# Nanobody substitutions against a Prevotella nucleotidyl transferase domain protein

The surface this nanobody covers combines a helix bearing aromatic and acidic side chains with a neighbouring strand and nearby loops. It belongs to the target, a polymerase nucleotidyl transferase domain-containing protein from Prevotella. All structures and binding effects described here are computed predictions, not measurements.

Target sequence: MTTRMKHTDVFSSIRNVAMKLKPENGKIILFGSQARGDAHENSDWDILVLLDKDKIEVIDHDKFTYPFWELGWEINAMIHPIVYTSKEWSTLSHTSFRDNVELYGIVLC

Starting nanobody: EVQLVESGGRLVRTGGSLRLSCAASGFTISTYAMGWFRQAPGKEREVVAAIFWDGGRTWHADSVKGRFTISRDNAKNTVYLQMNSLKPEDTAVYYCAAARDPSKLKFGSDYWGQGTQVTVSS

Computed backbone of the complex, before any changes:
């Protein structure tokens, strides 16, 4: 029988992975309902990885997504990593997406 | 028509080995994460192993690590699960699944097989 981890245990596990990945000139941010505090039992864990570079290479994308996907499988949680560059993030200014991440997001590292 | 078909499940003795196959048709697995899941009677379905699109990275649940190995052959559009040192607790229906988004492999896979029964006797 599969048992779901408590919210605080999932958060800690995600933060531990984020700390191990810690981008030199970037951030890893929890956003979405888990960051706002209005998540329900089946809510996703939305993770934003911001990298300070001009474009994402395949190896960068894989480095910052695979560990979160693997963690989700291990702890039975739906963890959705997305990767943006600082430039891409800047082009989203004045969108509700970016405003919500800036207002409610929790910087993990 | 999209289809995942598992095969190779049968009765084996404790300590035995078995190889499961999952053949895909109607789509190519080369851009999908693939997973093997199992469901024992009275239990929820659990992920056993997963493999990313080109076979370069795999993941195995702790309960099977060292005993089971997932692999894929994109040219044959097929995923495999090699099961060694089988135990009675491995008895379950084994399912194959495919998802473009690996986050959804367990909770919202795009495609799902019908399952193959594995029974491990004492």
């Amino acid at each position: 029988m599969t048992t779901r981890m408590k919210h605080t245990d999932v958060f800690s596990s995600i933060r531990n992975v984020a700390m191990k990945l810690k981008p030199e000139n970037g951030k890893i941010i929890l956003f979405g309902s888990q960051a706002r505090g209005d998540a329900h039992e089946n809510s996703d864990w939305d993770i934003l990885v911001l990298l300070d570079k001009d474009k994402i290479e395949v190896i960068d994308h894989d480095k910052f997504t695979y560990p979160f996907w693997e963690l989700g499988w291990e702890i039975n949680a739906m963890i959705h990593p997305i990767v943006y560059t600082s430039k891409e993030w800047s082009t989203l200014s004045h969108t509700s997406f970016r405003d919500n991440v800036e207002l409610y997001g929790i910087v993990l590292c | 028509e999209v289809q995942l078909v598992e095969s190779g499940g049968r009765l084996v003795r404790t300590g035995g080995s078995l190889r499961l196959s999952c053949a895909a048709s109607g789509f190519t697995i080369s851009t999908y994460a693939m997973g093997w899941f199992r469901q024992a009677p009275g239990k929820e379905r659990e992920v056993v192993a997963a493999i990313f699109w080109d076979g370069g990275r795999t993941w195995h649940a702790d309960s099977v690590k060292g005993r089971f190995t997932i692999s894929r052959d994109n040219a044959k559009n097929t995923v495999y699960l090699q099961m060694n040192s089988l135990k009675p607790e491995d008895t379950a229906v084994y399912y194959c699944a495919a998802a473009r988004d690996p986050s959804k492999l367990k909770f919202g896979s795009d495609y799902w097989g019908q399952g193959t029964q594995v029974t491990v006797s004492s």

Numbering runs sequentially along each chain, without an antibody scheme. Each variant is made from the baseline, the best design so far, and compared with it.

## D101Y+S103Y

What happens when two small CDR3 residues become tyrosines?

Prediction: The variant binds worse in the model, so the starting design remains the baseline. Binder D101 only grazes target W69 and H80, while binder S103 rests against H80 and hydrogen-bonds to target W69 and the I79 backbone. The variant cannot be placed reliably. A tyrosine may be too large for the serine's site, but neither substitution is tested alone.

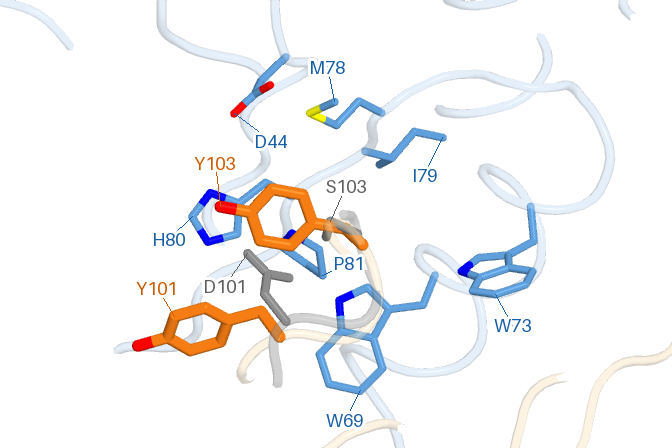
D101Y+S103Y near target W69, I79 and H80, with old side chains in gray, new ones in orange and target residues in blue. These views use one predicted model apiece and draw its polar contacts as dashes; the discussion ignores those that don't recur across predictions.

## W59Y

How does tyrosine compare with tryptophan at this CDR2 position?

Prediction: Modelled affinity is about unchanged, and the baseline keeps W59. Either ring lies against target E70, W73 and E74, and tyrosine adds a hydrogen bond to E74. Binder K106 also gains a hydrogen bond to the target W73 backbone, and binder D62 no longer sits near the like charge of target E74. These apparently helpful changes bring no clear net gain.

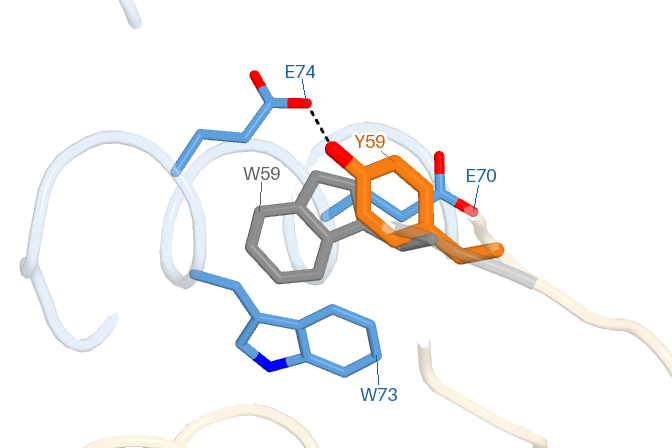
W59Y beside target E70, W73 and E74.

## S103T+K106H

What do a threonine and a histidine do in CDR3?

Prediction: Computed affinity rises, and both substitutions enter the baseline. Binder T103 keeps serine's hydrogen bonds to target W69 and the I79 backbone, while its packing extends from target H80 to M78 and I79. Binder H106 gives up lysine's hydrogen bond and packing with target N76 and leans on M78. The added methyl group and ring may cover the strand more closely, though their contributions cannot be separated.

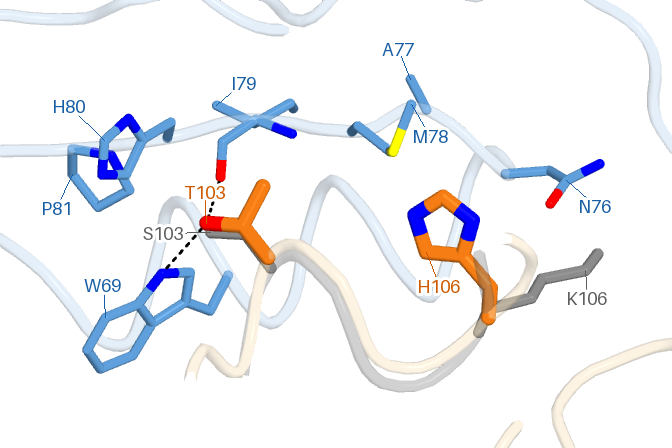
S103T+K106H with target W69, N76, M78, I79 and H80.

## F107R

What follows when a CDR3 phenylalanine gives way to arginine?

Prediction: The substitution is expected to boost binding and is carried forward. Binder F107 only brushes target N76 in the baseline, whereas R107 lies against target M78. Next door, binder H106 gains a hydrogen bond to the target A77 backbone. No salt bridge appears, so the benefit may come from a flexible side chain that lets this part of the loop settle.

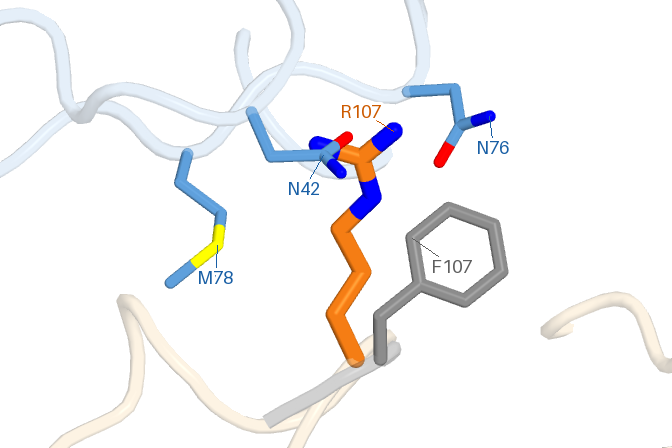
F107R near target N42, N76 and M78.

## R57L+L105F

How does the design respond to leucine in CDR2 and phenylalanine in CDR3?

Prediction: Modelled affinity falls sharply, and neither substitution is kept. Binder R57 rests on target Y66 and forms a salt bridge with target E70, while binder L105 touches target W73. No dependable pose emerges for the variant. Leucine cannot supply the salt bridge and phenylalanine might crowd W73, so either could contribute.

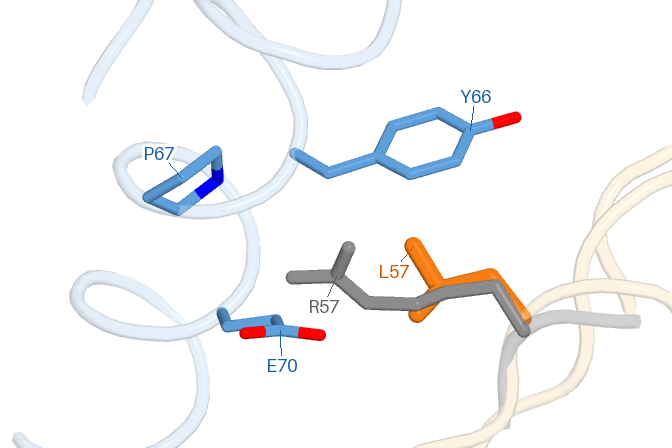
R57L with target Y66, P67 and E70.

## F52R+T103S

What if CDR2 gains an arginine while position 103 returns to serine?

Prediction: The variant is far inferior by the score, and the baseline stands. Binder F52 sits against target Y66, W69, E70 and W73. Arginine keeps only Y66, although it adds a salt bridge to target D62, and binder W53 loses its contact with target W69. Binder S103 retains only the packing on target H80, without threonine's hydrogen bonds. Since serine makes those bonds in the starting design, disruption of the aromatic cluster by F52R is the likelier cause.

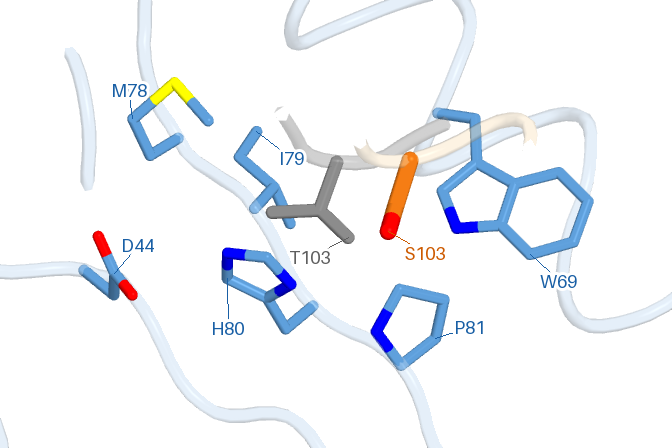
T103S near target W69, M78, I79 and H80.

## W53F+R107F

What comes of placing phenylalanine at both positions?

Prediction: This variant is expected to bind much worse and is set aside. In CDR2, binder W53 touches target W69, but the smaller F53 finds no lasting partner. Binder F107 spreads over target N76, A77 and M78, where arginine touches only M78. Meanwhile, binder H106 trades its A77 backbone bond and M78 contact for a hydrogen bond to target N76. Undoing F107R probably explains part of the drop, and the lost W69 contact may add to it.

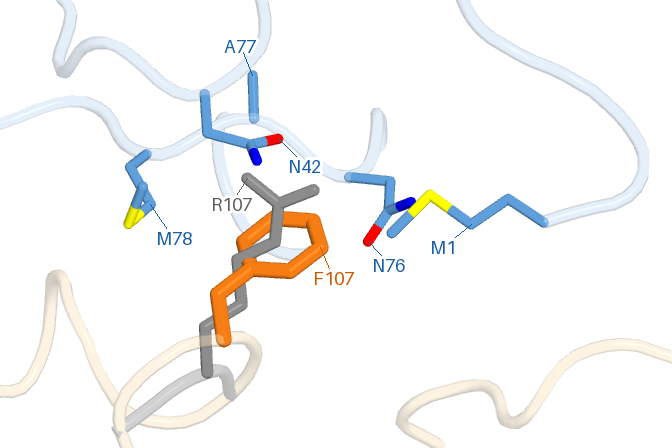
R107F among target N42, N76, A77 and M78.

## R57F

How does an aromatic ring fare in place of this CDR2 arginine?

Prediction: Computed affinity falls, so R57 stays. Binder F57 still lies against target Y66, but the salt bridge to target E70 is gone. This single substitution suggests that the charge pairing is useful beyond the packing that both side chains provide.

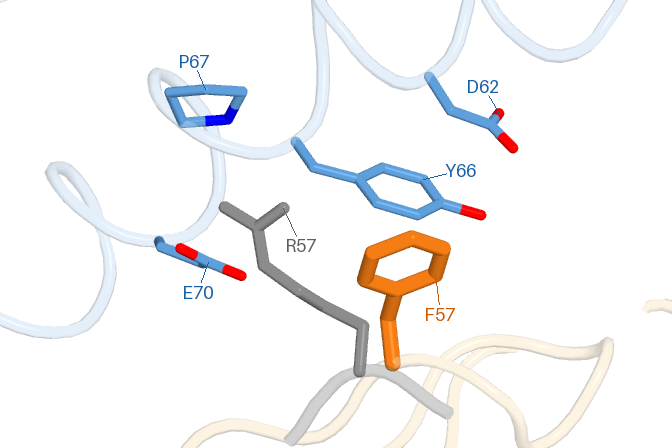
R57F beside target D62, Y66, P67 and E70.

## W59V+P102A

What is the effect of smaller side chains in CDR2 and CDR3?

Prediction: The pair greatly diminishes modelled binding and is dropped. Binder W59 covers target E70, W73 and E74. Binder P102 rests on target W69 and makes a backbone hydrogen bond with W73. The variant's position is too uncertain to assign contacts. Valine offers less surface and alanine restrains the loop less, and either could matter.

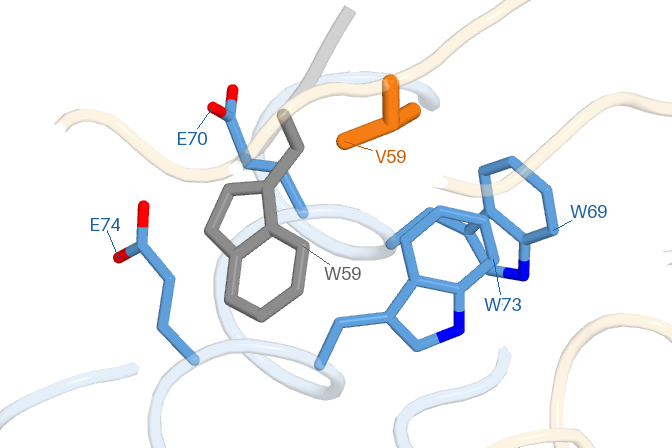
W59V with target W69, E70, W73 and E74.

## W59H+K104R

What happens with histidine at 59 and arginine at 104?

Prediction: The variant is expected to bind better and becomes the baseline. Binder H59 keeps tryptophan's contacts with target E70, W73 and E74 and adds a hydrogen bond to E74. In the binder's framework, V47 now touches target E74, and D62 is no longer close to that like charge. In CDR3, K104 has no consistent partner, but R104 forms a salt bridge with target D44. W59Y makes similar changes around E74 without benefit, which points toward the salt bridge but does not isolate it.

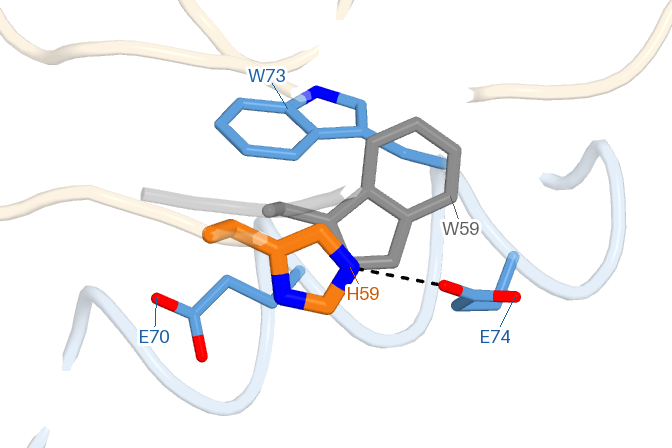
W59H beside target E70, W73 and E74.

## T103I

What if this CDR3 threonine becomes another branched residue, isoleucine?

Prediction: Computed affinity falls steeply, and T103 is retained. Threonine fits against target M78, I79 and H80 while hydrogen-bonding to target W69 and the I79 backbone. The variant yields no trustworthy pose. Isoleucine is larger and has no hydroxyl, so it probably suits this partly polar site poorly.

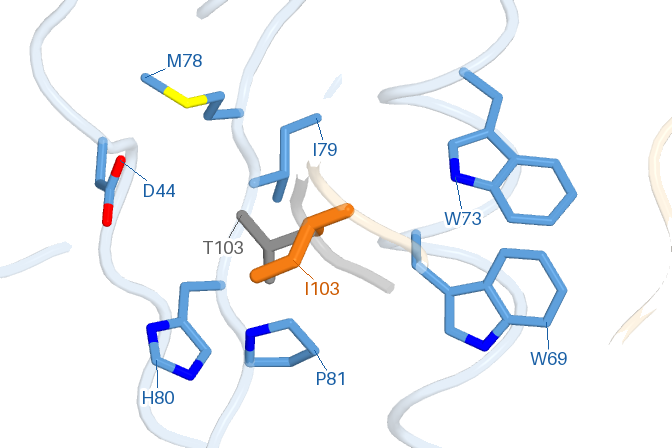
T103I near target W69, M78, I79 and H80.

## P102V

How does valine compare with proline in CDR3?

Prediction: Valine is inferior by the score, so the baseline keeps P102. Both residues lie against target W69 and make the backbone hydrogen bond with target W73, leaving the difference unexplained by contacts. Proline may help by holding the loop in shape.

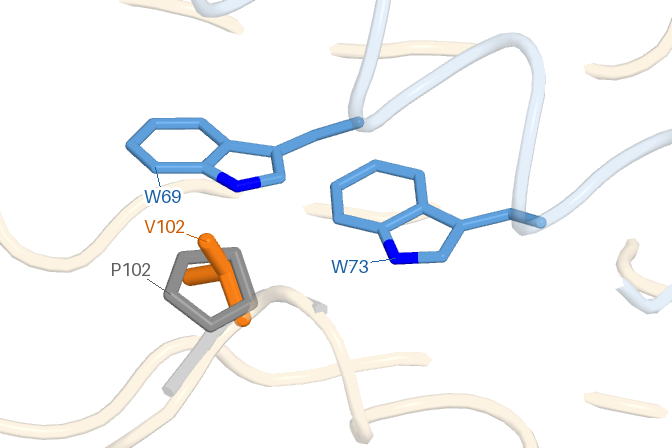
P102V with target W69 and W73.

## P102I+R107E

What results from isoleucine at 102 together with a charge reversal at 107?

Prediction: The variant is modelled to bind far worse and is not kept. In the current baseline, binder R107 lies against target R4 and N76 and hydrogen-bonds to target N42, despite sharing R4's charge. Glutamate might seem a natural partner for R4, but the variant cannot be positioned with confidence. It also lacks the proline that meets target W69 and W73, so the charge reversal cannot be judged alone.

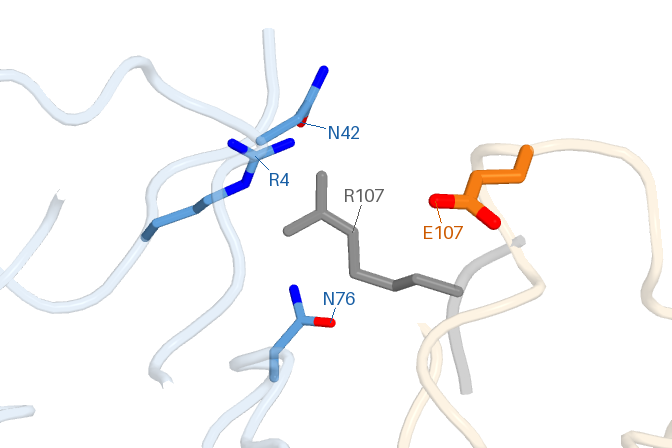
R107E near target R4, N42 and N76, with the variant laid onto the earlier design's pose.

## T103P

What does a second consecutive proline do in CDR3?

Prediction: It is expected to diminish binding greatly, and the baseline is unchanged. Binder P103 touches target W69, I79 and H80 but loses threonine's hydrogen bonds and its contact with target M78. Binder H106 also leaves target G72 and bonds to the target W73 backbone instead. Together with T103I, this suggests that nonpolar contact cannot replace the hydroxyl, although proline may also distort the loop.

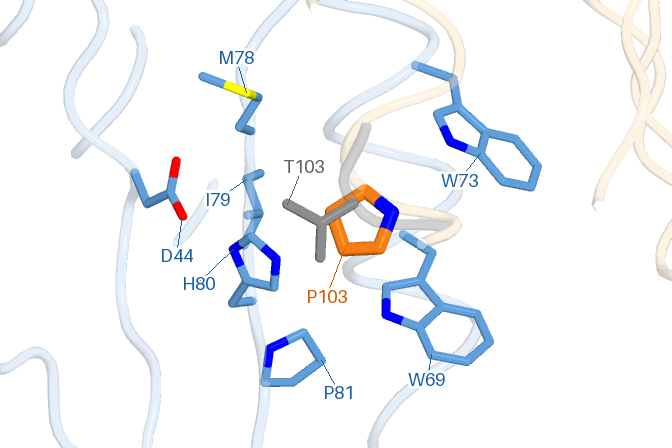
T103P among target W69, W73, M78, I79 and H80.

## D54I+H59W

What if CDR2 loses an acidic residue and regains its tryptophan at 59?

Prediction: Modelled affinity falls a long way, and neither substitution is adopted. Binder D54 sits near the like charge of target D62, and isoleucine removes that pairing but only skims target Y66. Binder W59 keeps histidine's packing partners without its hydrogen bond to target E74. That glutamate also loses contact with binder V47 and again lies near binder D62. Since earlier baselines accommodate W59, D54I may well share in so large a loss.

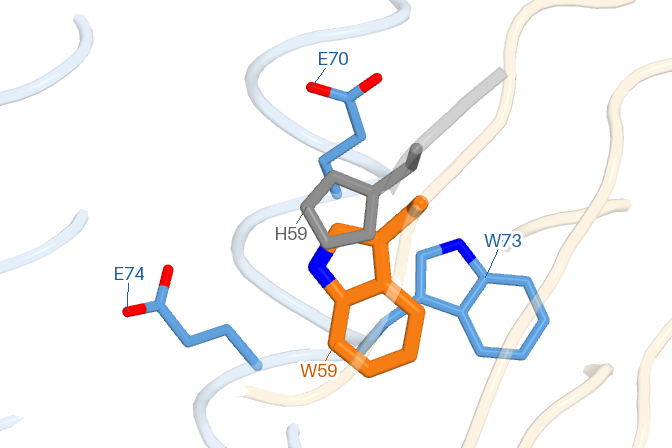
H59W beside target E70, W73 and E74.

## R104S+H106R

What happens when CDR3 loses an arginine at 104 and gains one at 106?

Prediction: The variant is much inferior by the score, and the baseline holds. Binder S104 loses the salt bridge to target D44 and only grazes target H80. Binder R106 keeps histidine's bonds to the target G72 and A77 backbones and adds one to target N76. Elsewhere, binder R107 pairs with target D44, and binder D101 meets target W69.

Against these gains, binder T103 loses its bond to target W69, binder H59 leaves target E70, and binder V47 leaves target E74. The wider rearrangement may cost more than the new contacts return, though neither substitution can be singled out.

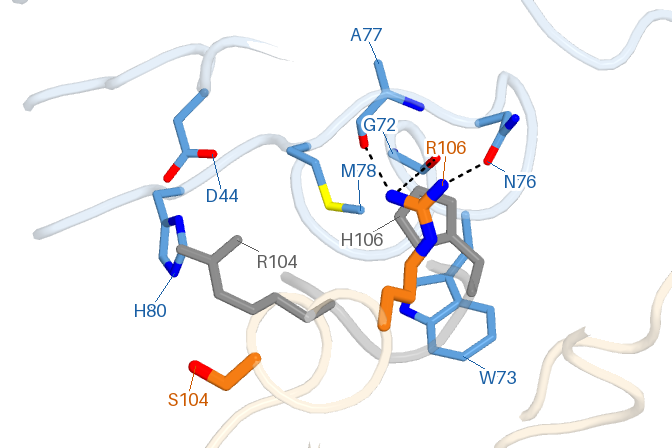
R104S+H106R with target D44, G72, N76, A77 and H80.

## The resulting design

The best design overall carries W59H+S103T+K104R+K106H+F107R. It is predicted to bind far better than the starting nanobody, with moderate confidence in the modelled interface.

Final sequence: EVQLVESGGRLVRTGGSLRLSCAASGFTISTYAMGWFRQAPGKEREVVAAIFWDGGRTHHADSVKGRFTISRDNAKNTVYLQMNSLKPEDTAVYYCAAARDPTRLHRGSDYWGQGTQVTVSS

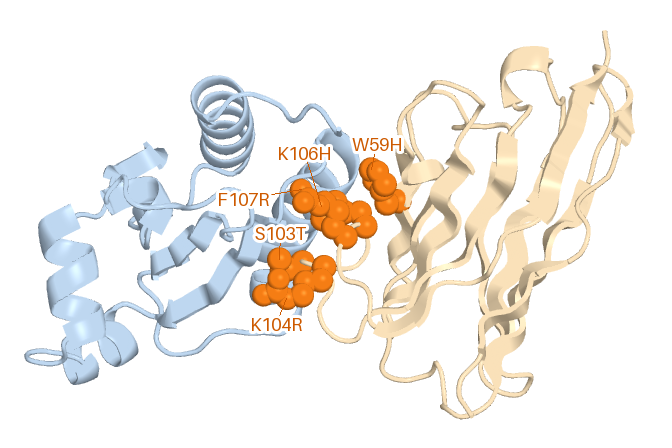
The whole final complex, with the target in pale blue, the binder in pale orange and the side chains that differ from the start as orange spheres.

## What does this target want from a binder?

On the helix, the predictions favor aromatic and nonpolar cover for target Y66, W69 and W73, supplied chiefly by binder F52, W53, P102 and L105. Around that patch they favor polar partners for the target's acids: binder R57 for target E70, binder H59 for target E74 and binder R104 for target D44. The last two are introduced only as a pair.

Along the strand and loops, they favor a small hydroxyl-bearing residue at binder position 103, where threonine bonds to target W69 and the I79 backbone. Binder H106 reaches the target G72 and A77 backbones, and arginine is preferred to phenylalanine at 107.

The predictions argue against removing the hydroxyl at 103, the proline at 102 or the positive charge at 57. Paired substitutions also caution against disturbing the aromatic residues at 52 and 53. An added hydrogen bond or salt bridge does not by itself ensure better predicted binding, especially when established contacts are lost along the way.